# Replacements in a nanobody against a halobacterial winged helix-turn-helix protein

The target was a winged helix-turn-helix domain-containing protein from Halobacteria, possibly represented by only one domain.

Target sequence: MASKQENEAGTNEEINWNVISYVISSHYRLAVLERLSEGPATPTRIASDTEQHVAHISRALQRLRERDQVDLLVPEDRTKGRVYGLTDEGERSWKIIDEEELL

The site was mostly helical, covering target Trp17 to Leu30, a patch around Arg59 and Ala60, and the acidic and leucine residues of the C-terminal tail. The binder was a nanobody, numbered sequentially along its chain.

Starting design: QVQLQESGGGLVQAGGSLRLSCAASGYTISSYNMGWYRQAPGKEREFVAAIYVNGRILYADSVKGRFTISRDNAKNTVYLQMNSLKPEDTAVYYCAASDWNSDDDWYWGQGTQVTVSS

Predicted complex (target, then binder):
């Protein structure tokens, strides 16, 4: 989804340290954010690309979704091909993590 | 089960200092992220500082330069040195721990009150 109001995404908004401190406390959540920064993917694809077990990736996706960092890009009732992507907030979080070298 | 016990809170004048301690038991802190959050009346709990297993130390902007987090693995204890305290630092301070190798949420201590008078 394109964020839109012009210049809303990526502007000089205050950093949400509650979110950043949470995200960087799990190497699984970091792996998910990093991989999704490269484009949308299913849990199986994320697990393969990050060399993690899919169970950990699925739980990390659930936790990140609860915090509005990622979102399901297909209908909720889909049981296979559940593609996830970063939300606008997730893109913002990743930008901070990358720029501050918090990996 | 992880248990966290905070100490060191109290009443202090603005500009003063306090050192909070958090003793951990039931585990060795080496695989856990350790940190501090705080909650003022009527506000949500907010991040203060943390030491992460990957070697990173993170501070909220509001405390950077005034607070220092440290840990003593031999004592299984984490500290928060708070200098140049301001009335807006008044809150209950919670020690927090999270398992780097898990996706569980933070474990919380009981909290210790810090009150900064003007």
């Amino acid at each position: 989804m394109a964020s839109k109001q012009e210049n809303e995404a990526g502007t000089n908004e205050e950093i949400n340290w509650n979110v950043i401190s949470y995200v960087i406390s799990s190497h699984y959540r970091l792996a998910v954010l990093e991989r999704l920064s490269e484009g949308p993917a299913t849990p199986t694809r994320i697990a393969s690309d990050t060399e993690q077990h899919v169970a950990h990736i699925s739980r990390a996706l659930q936790r990140l979704r609860e915090r509005d960092q990622v979102d399901l890009l297909v209908p909720e009732d889909r049981t296979k091909g559940r593609v996830y992507g970063l939300t606008d907030e997730g893109e913002r979080s990743w930008k901070i993590i990358d720029e501050e070298e918090l990996l | 089960q992880v248990q966290l016990q905070e100490s060191g809170g109290g009443l202090v004048q603005a500009g003063g200092s306090l050192r909070l301690s958090c003793a951990a038991s039931g585990y060795t802190i080496s695989s856990y992220n350790m940190g501090w959050y705080r909650q003022a009346p009527g506000k949500e709990r907010e991040f203060v500082a943390a030491i992460y297993v990957n070697g990173r130390i993170l501070y909220a902007d509001s405390v950077k330069g005034r607070f220092t987090i440290s840990r003593d693995n031999a004592k299984n204890t984490v500290y928060l040195q708070m200098n140049s305290l301001k009335p807006e630092d008044t809150a209950v301070y919670y020690c927090a721990a999270s398992d780097w190798n898990s996706d569980d949420d933070w474990y919380w201590g009981q909290g210790t009150q810090v009150t900064v008078s003007s």

All structures and binding effects were computed, and none was measured. Each trial was compared with the working design, the best one found up to that point.

## 1. R56D/N101S

Binder Arg56, in CDR2, hydrogen-bonded to the backbone of target Glu101 and Leu103 and lay against Leu102, while Asn101, in CDR3, grazed target His27 and Tyr28. R56D/N101S greatly worsened predicted binding and was discarded. No reliable pose emerged. Aspartate may have been repelled by the target's acidic tail.

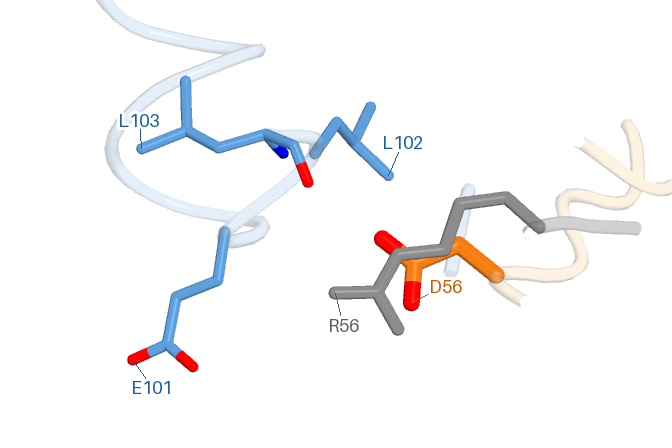
R56D beside target Glu101, Leu102 and Leu103, with the old side chain in gray, the new one in orange and target residues in blue. The close-ups each come from a single predicted structure, whose polar contacts are dashed; the text goes by what most predictions agree on, which may be fewer bonds.

## 2. L58Y/S102T/D104Y

Binder Leu58 rested on target Trp17, Ser21 and Leu102, the Ser102 backbone hydrogen-bonded to target Ser26, and Asp104 skimmed target Arg29. In silico, the affinity of L58Y/S102T/D104Y fell far below that of the working design. The variant could not be placed with confidence. Tyrosine may have been too bulky for the space Leu58 filled.

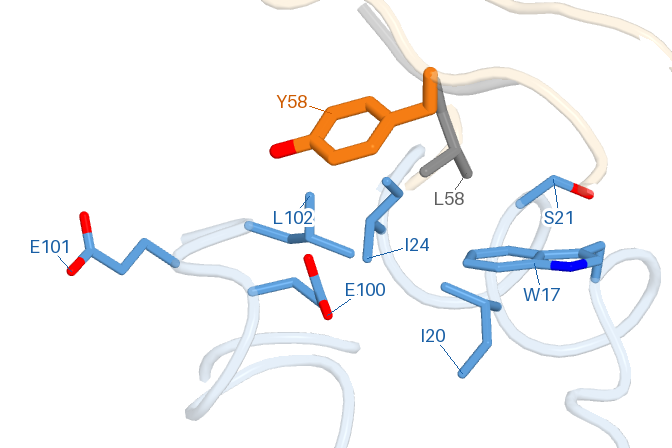
L58Y, laid onto the earlier design's pose, near target Trp17, Ser21, Ile24 and Leu102.

## 3. D99G/D105T

Binder Asp99 lightly touched target Ser25, and Asp105 lay against target Tyr22 and formed a salt bridge with Arg67. With D99G/D105T, binding dropped sharply, per the model, and the pose became uncertain. Glycine may have loosened CDR3, and threonine could not keep the salt bridge, but the two effects were not separated.

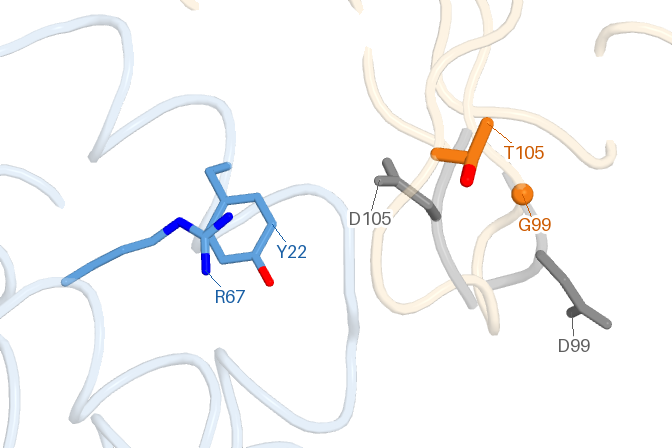
D105T and D99G with target Tyr22 and Arg67.

## 4. L58I/Y59D/D103G/D104G

Binder Leu58 and, marginally, Tyr59 touched target Trp17. Asp103 formed a salt bridge with target Arg29, hydrogen-bonded to Ser26 and the Ala60 backbone, and met Arg59 and Arg63, while Asp104 grazed Arg29. As modeled, L58I/Y59D/D103G/D104G appeared to impair binding severely, leaving no dependable pose. Adjacent glycines probably made CDR3 more flexible while removing its polar grip.

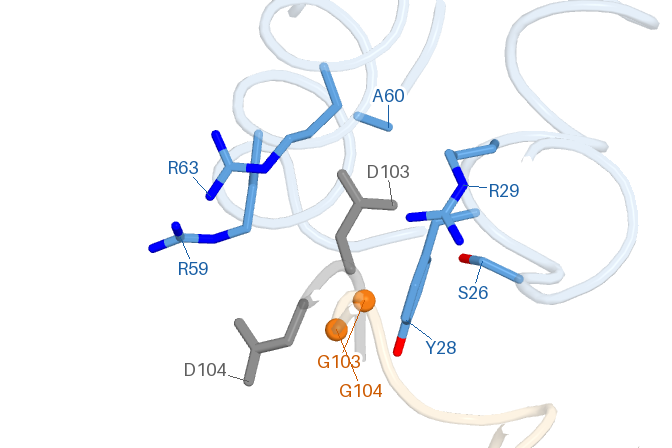
D103G and D104G near target Ser26, Arg29, Arg59, Ala60 and Arg63.

## 5. W100K/D103Y

Binder Trp100 lay across target Ser25, His27 and Leu30, and Asp103 sat among the target's arginines. W100K/D103Y made predicted binding much worse, so the starting design remained the working design. The complex was poorly defined. Lysine lacked a flat ring to cover that surface, and tyrosine may have crowded the arginine patch.

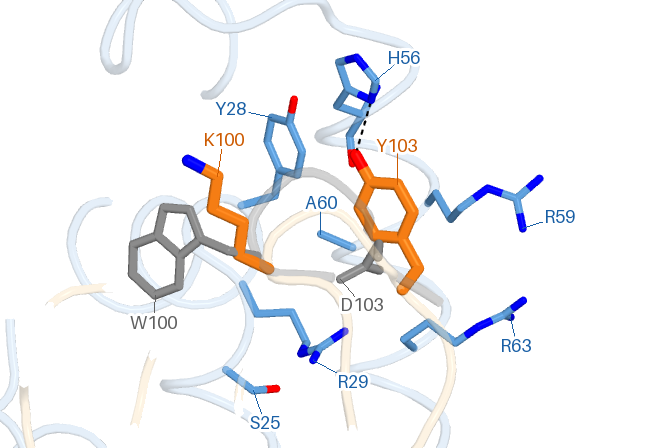
D103Y and W100K near target Ser25, Arg29, Arg59, Ala60 and Arg63.

## 6. D103N/W106F

Binder Asp103 held its salt bridge to target Arg29, and Trp106 rested on target Ser25. In silico, the affinity of D103N/W106F improved, and the variant became the working design.

Asn103 gave up the salt bridge, settled against target Tyr28, Arg59 and Ala60, and hydrogen-bonded to the His56 backbone. Phe106 met both target Tyr22 and Ser25. Binder Trp100 gained a backbone-to-backbone hydrogen bond with target His27, while Tyr52 lost target Ser21 and Asn54 lost its bond to target Leu102. Unlike aspartate, asparagine can donate a side-chain hydrogen bond, and this or the smaller ring at 106 may have seated CDR3 better.

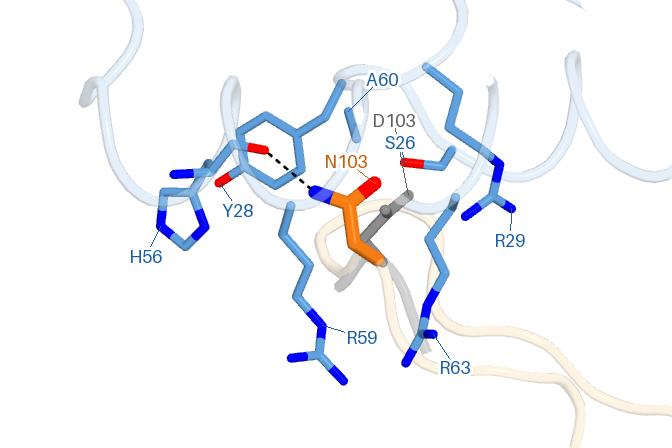
D103N among target Tyr28, Arg29, His56, Arg59 and Ala60.

## 7. L58Y/W100H/N103D/D105W

Binder Leu58 touched target Trp17, Ser21 and Leu102, Trp100 covered target Ser25 to His27 and Leu30, Asn103 bonded to target His56, and Asp105 now only grazed target Arg63. With L58Y/W100H/N103D/D105W, modeled binding dropped steeply, and no trustworthy pose was found. Aspartate at 103 had supported a pose before, so the other replacements were the likelier causes.

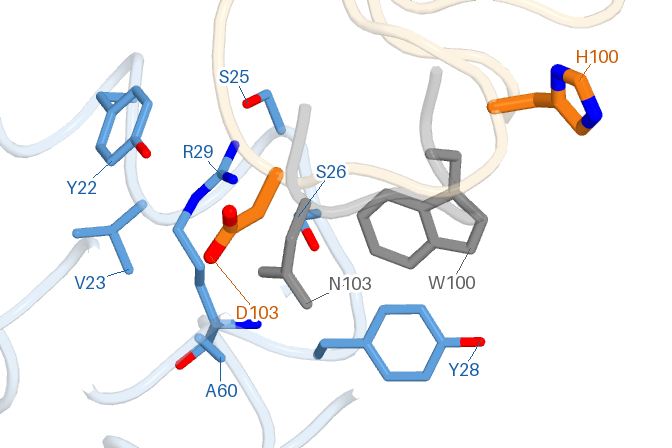
N103D and W100H, laid onto the earlier design's pose, near target Ser25, Ser26, Tyr28, Arg29 and Ala60.

## 8. N33D/L58E/D105P

Binder Asn33, in CDR1, hydrogen-bonded to the backbone of target Ser25, Leu58 occupied the patch beside target Trp17, and Asp105 made little contact. N33D/L58E/D105P appeared to impair binding severely in the model, which gave no settled pose. Glutamate put a charge on a largely nonpolar surface, and proline may have distorted CDR3.

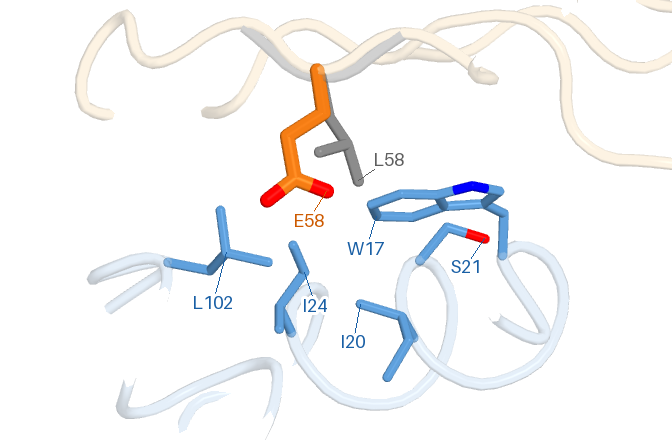
L58E, laid onto the earlier design's pose, near target Trp17, Ile20, Ser21, Ile24 and Leu102.

## 9. Y52F/S102N/D105E/F106L

Binder Tyr52 lay against target Ile24 and Ser25, the Ser102 backbone bonded to target Ser26, Asp105 brushed target Arg63, and Phe106 met target Tyr22 and Ser25. Y52F/S102N/D105E/F106L greatly worsened predicted binding. The variant had no reliable placement, and the earlier contacts did not explain why such modest replacements cost so much.

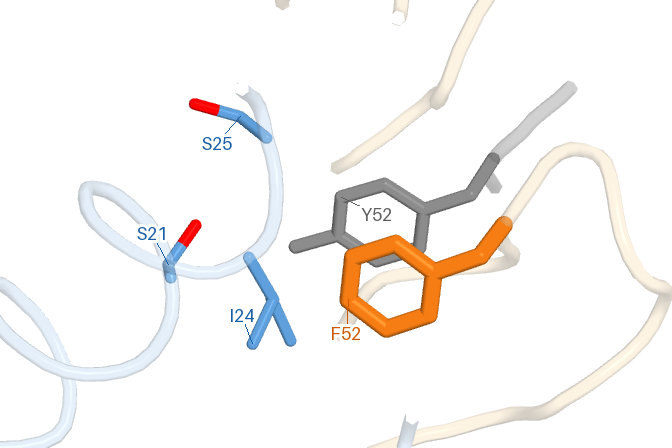
Y52F beside target Ser21, Ile24 and Ser25.

## 10. L58R/D99Y/D105E/F106Y

Binder Leu58 rested on target Trp17, Ser21 and Leu102, Phe106 met target Tyr22 and Ser25, and Asp99 and Asp105 were peripheral. In silico, the affinity of L58R/D99Y/D105E/F106Y declined markedly, and the trial 6 design was retained. The pose was unresolved. Every variant that replaced Leu58 fared badly, suggesting a close fit for leucine, although it was never replaced alone.

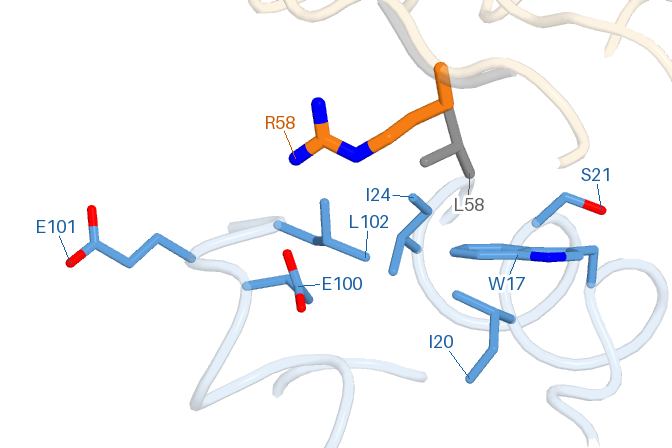
L58R, laid onto the earlier design's pose, near target Trp17, Ile24, Glu100 and Leu102.

## 11. N33F/Y52I/S98A/W100Y

Binder Asn33, Tyr52, Trp100 and, faintly, Ser98 all touched target Ser25, with Tyr52 also reaching Ile24 and Trp100 reaching Ser26, His27 and Leu30. With N33F/Y52I/S98A/W100Y, binding rose, per the model, and all these replacements entered the working design.

Phe33 lay against target Ser21 and Ser25, Ile52 met target Ile24 and Leu102, and Ala98 remained peripheral. Tyr100 kept target Ser26, Leu30 and the backbone bond to His27. Binder Asn54 gained hydrogen bonds to the backbone of target Glu101 and Leu103, and Arg56 shifted its bond from target Glu101 to Glu100. Binder Leu58 lost target Ser21, and Asp61 lost its hydrogen bond to target Trp17. A better nonpolar fit along the helix may have outweighed the lost bonds.

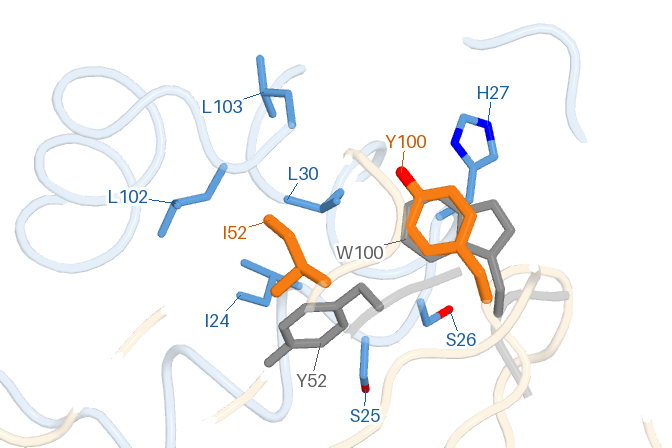
W100Y and Y52I with target Ile24, Ser25, His27, Leu30 and Leu102.

## 12. S31D/I52R/R56G/I57T

Binder Ile52 touched target Ile24 and Leu102, Arg56 formed a salt bridge with target Glu100, and Ser31 and Ile57 had no steady contact. As modeled, S31D/I52R/R56G/I57T appeared to impair binding greatly and was set aside.

The nanobody adopted a different pose. Arg52 paired with target Asp71, bonded to the Leu72 backbone and met Leu73, Asp31 grazed target Pro75, and Gly56 and Thr57 made no lasting contact. Arginine was probably ill suited to the nonpolar spot that isoleucine had filled.

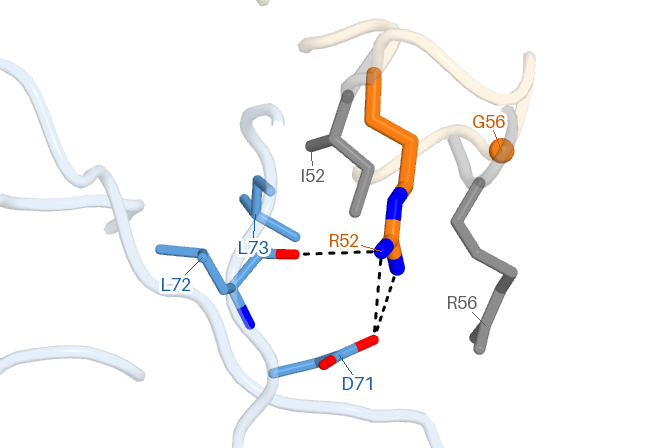
I52R and R56G, with the old binder laid onto the new pose, near target Asp71, Leu72 and Leu73.

## 13. N54S/Y100W/F106Y

Binder Asn54 hydrogen-bonded to the backbone of target Glu101 and Leu103, Tyr100 covered target Ser26, His27 and Leu30, and Phe106 met target Tyr22 and Ser25. N54S/Y100W/F106Y made predicted binding far worse and was not kept.

Ser54 only brushed target Leu103. Trp100 kept the bond to target His27 but traded Leu30 for Ser25, and Tyr106 bonded to the backbone of target Ser21 and Tyr22. Binder Arg56 gained a salt bridge with target Glu101, and Asn101 a hydrogen bond to target His27. These additions evidently did not compensate, perhaps because the shorter serine released the tail or the hydroxyl at 106 was costly to bury.

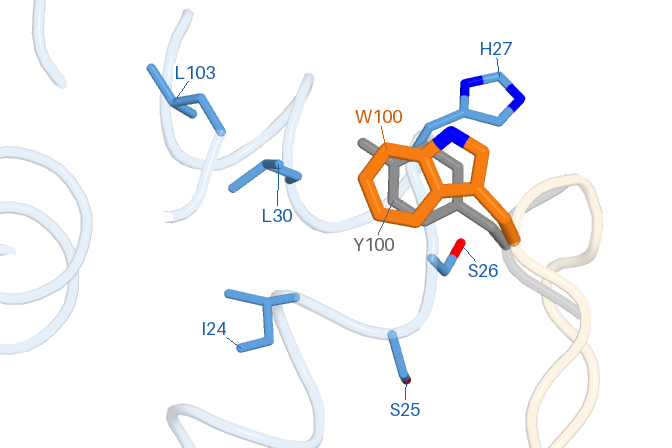
Y100W near target Ser25, Ser26, His27 and Leu30.

## 14. R56Y/Y100S

Binder Arg56 paired with target Glu100, and the Tyr100 ring lay over target Ser26, His27 and Leu30. In silico, the affinity of R56Y/Y100S declined relative to the working design, which stayed unchanged.

Tyr56 found no stable partner, and Ser100 kept only backbone bonding to target His27. Binder Asn54 lost its bond to target Glu101, while Asp61 gained contact with target Trp17 and Asn101 bonded to target His27. Loss of the ring over target Leu30 was a plausible cause.

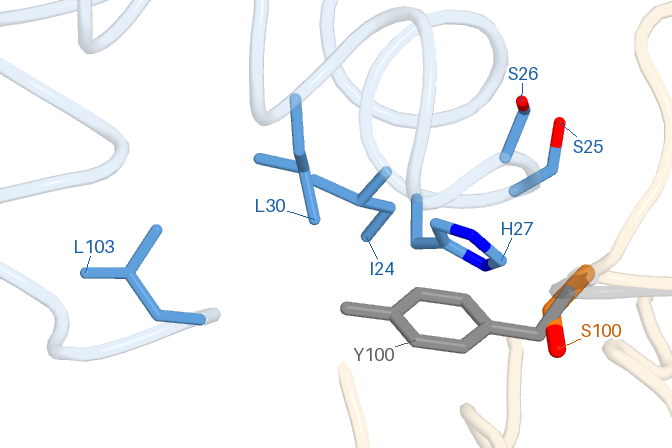
Y100S near target Ser25, Ser26, His27 and Leu30.

## 15. I29F/V53P/R56A

Binder Ile29 and Val53 had no steady target contact, and Arg56 held its salt bridge and backbone bond to target Glu100. With I29F/V53P/R56A, modeled binding rose, and the variant became the working design.

Ala56 rested on target Leu102, while Phe29 and Pro53 stayed off the target. Binder Leu58 gained target Ile24 and Glu100, and Ala60 gained target Trp17. Binder Phe47 stopped packing against target Asn18, Ile52 lost target Leu102, and Asn54 lost its bond to target Glu101. The salt bridge was thus dispensable here. Alanine may have let the tail settle against Leu58, or the other replacements may have favorably shaped their loops.

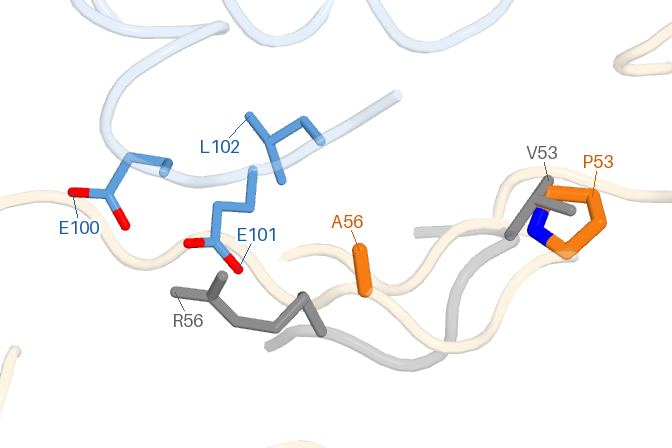
R56A and V53P near target Glu100, Glu101 and Leu102.

## 16. Y59M/A98L/S102R

Binder Tyr59 grazed target Trp17, Ala98 grazed target Ser25, and the Ser102 backbone bonded to target Ser26. As modeled, Y59M/A98L/S102R appeared to impair binding severely and was discarded.

Met59 lost contact, Leu98 pressed against target Ser25, and Arg102 kept the backbone bond. Binder Asn54, Ala56 and Leu58 lost target Leu103, Leu102 and Glu100, respectively. Arginine near target Arg29 or added bulk at 98 may have shifted the nanobody away from the tail.

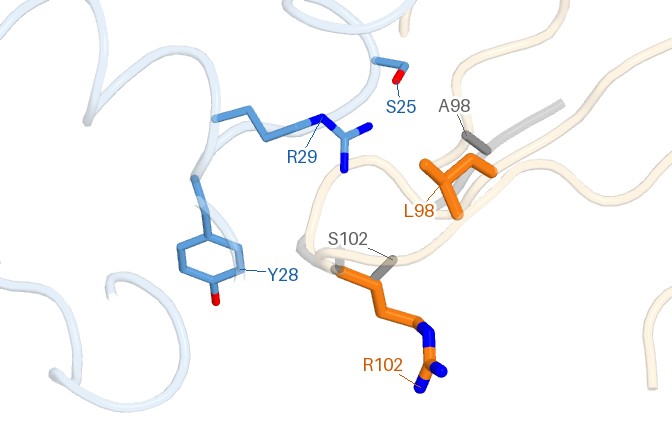
S102R and A98L near target Ser25, Tyr28 and Arg29.

## Final design and preferences of the target

The best design came from trial 15 and carried I29F/N33F/Y52I/V53P/R56A/S98A/W100Y/D103N/W106F. Its predicted binding was far better than that of the starting design, and its interface was modeled with confidence.

Final design: QVQLQESGGGLVQAGGSLRLSCAASGYTFSSYFMGWYRQAPGKEREFVAAIIPNGAILYADSVKGRFTISRDNAKNTVYLQMNSLKPEDTAVYYCAAADYNSNDDFYWGQGTQVTVSS

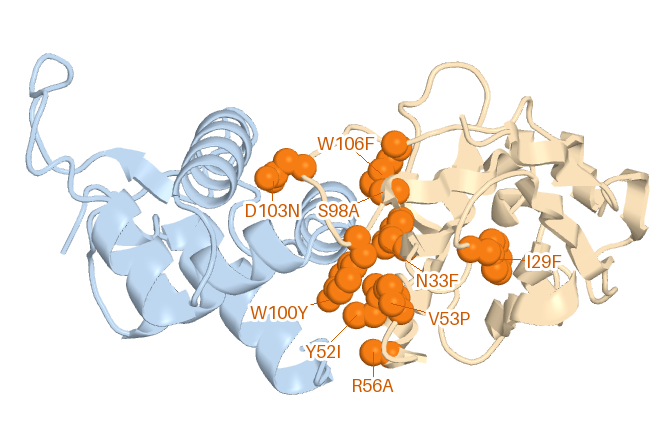
The whole final complex, with the target in pale blue, the binder in pale orange and side chains that differ from the start as orange spheres.

The predictions favored nonpolar cover along target Trp17 to Ser25, supplied by binder Phe33, Phe47, Ile52, Leu58 and Phe106, with framework Tyr37 and Arg45 hydrogen-bonding to target Ser21 and Asn18. In CDR3, they favored a large aromatic ring at 100 over target His27 and Leu30, serine at 102, and a neutral amide at 103 that bonded to target Arg29 and His56. At the tail, they favored binder Asn54 bonding to target Leu103 and a small Ala56 against target Leu102, with framework Lys64 pairing with target Glu100.

The predictions disfavored variants that replaced binder Leu58, put a charge at 52 or an acid at 56, removed the ring at 100, or introduced glycine or proline into CDR3. Because replacements always came in groups, these preferences for individual positions remained inferences.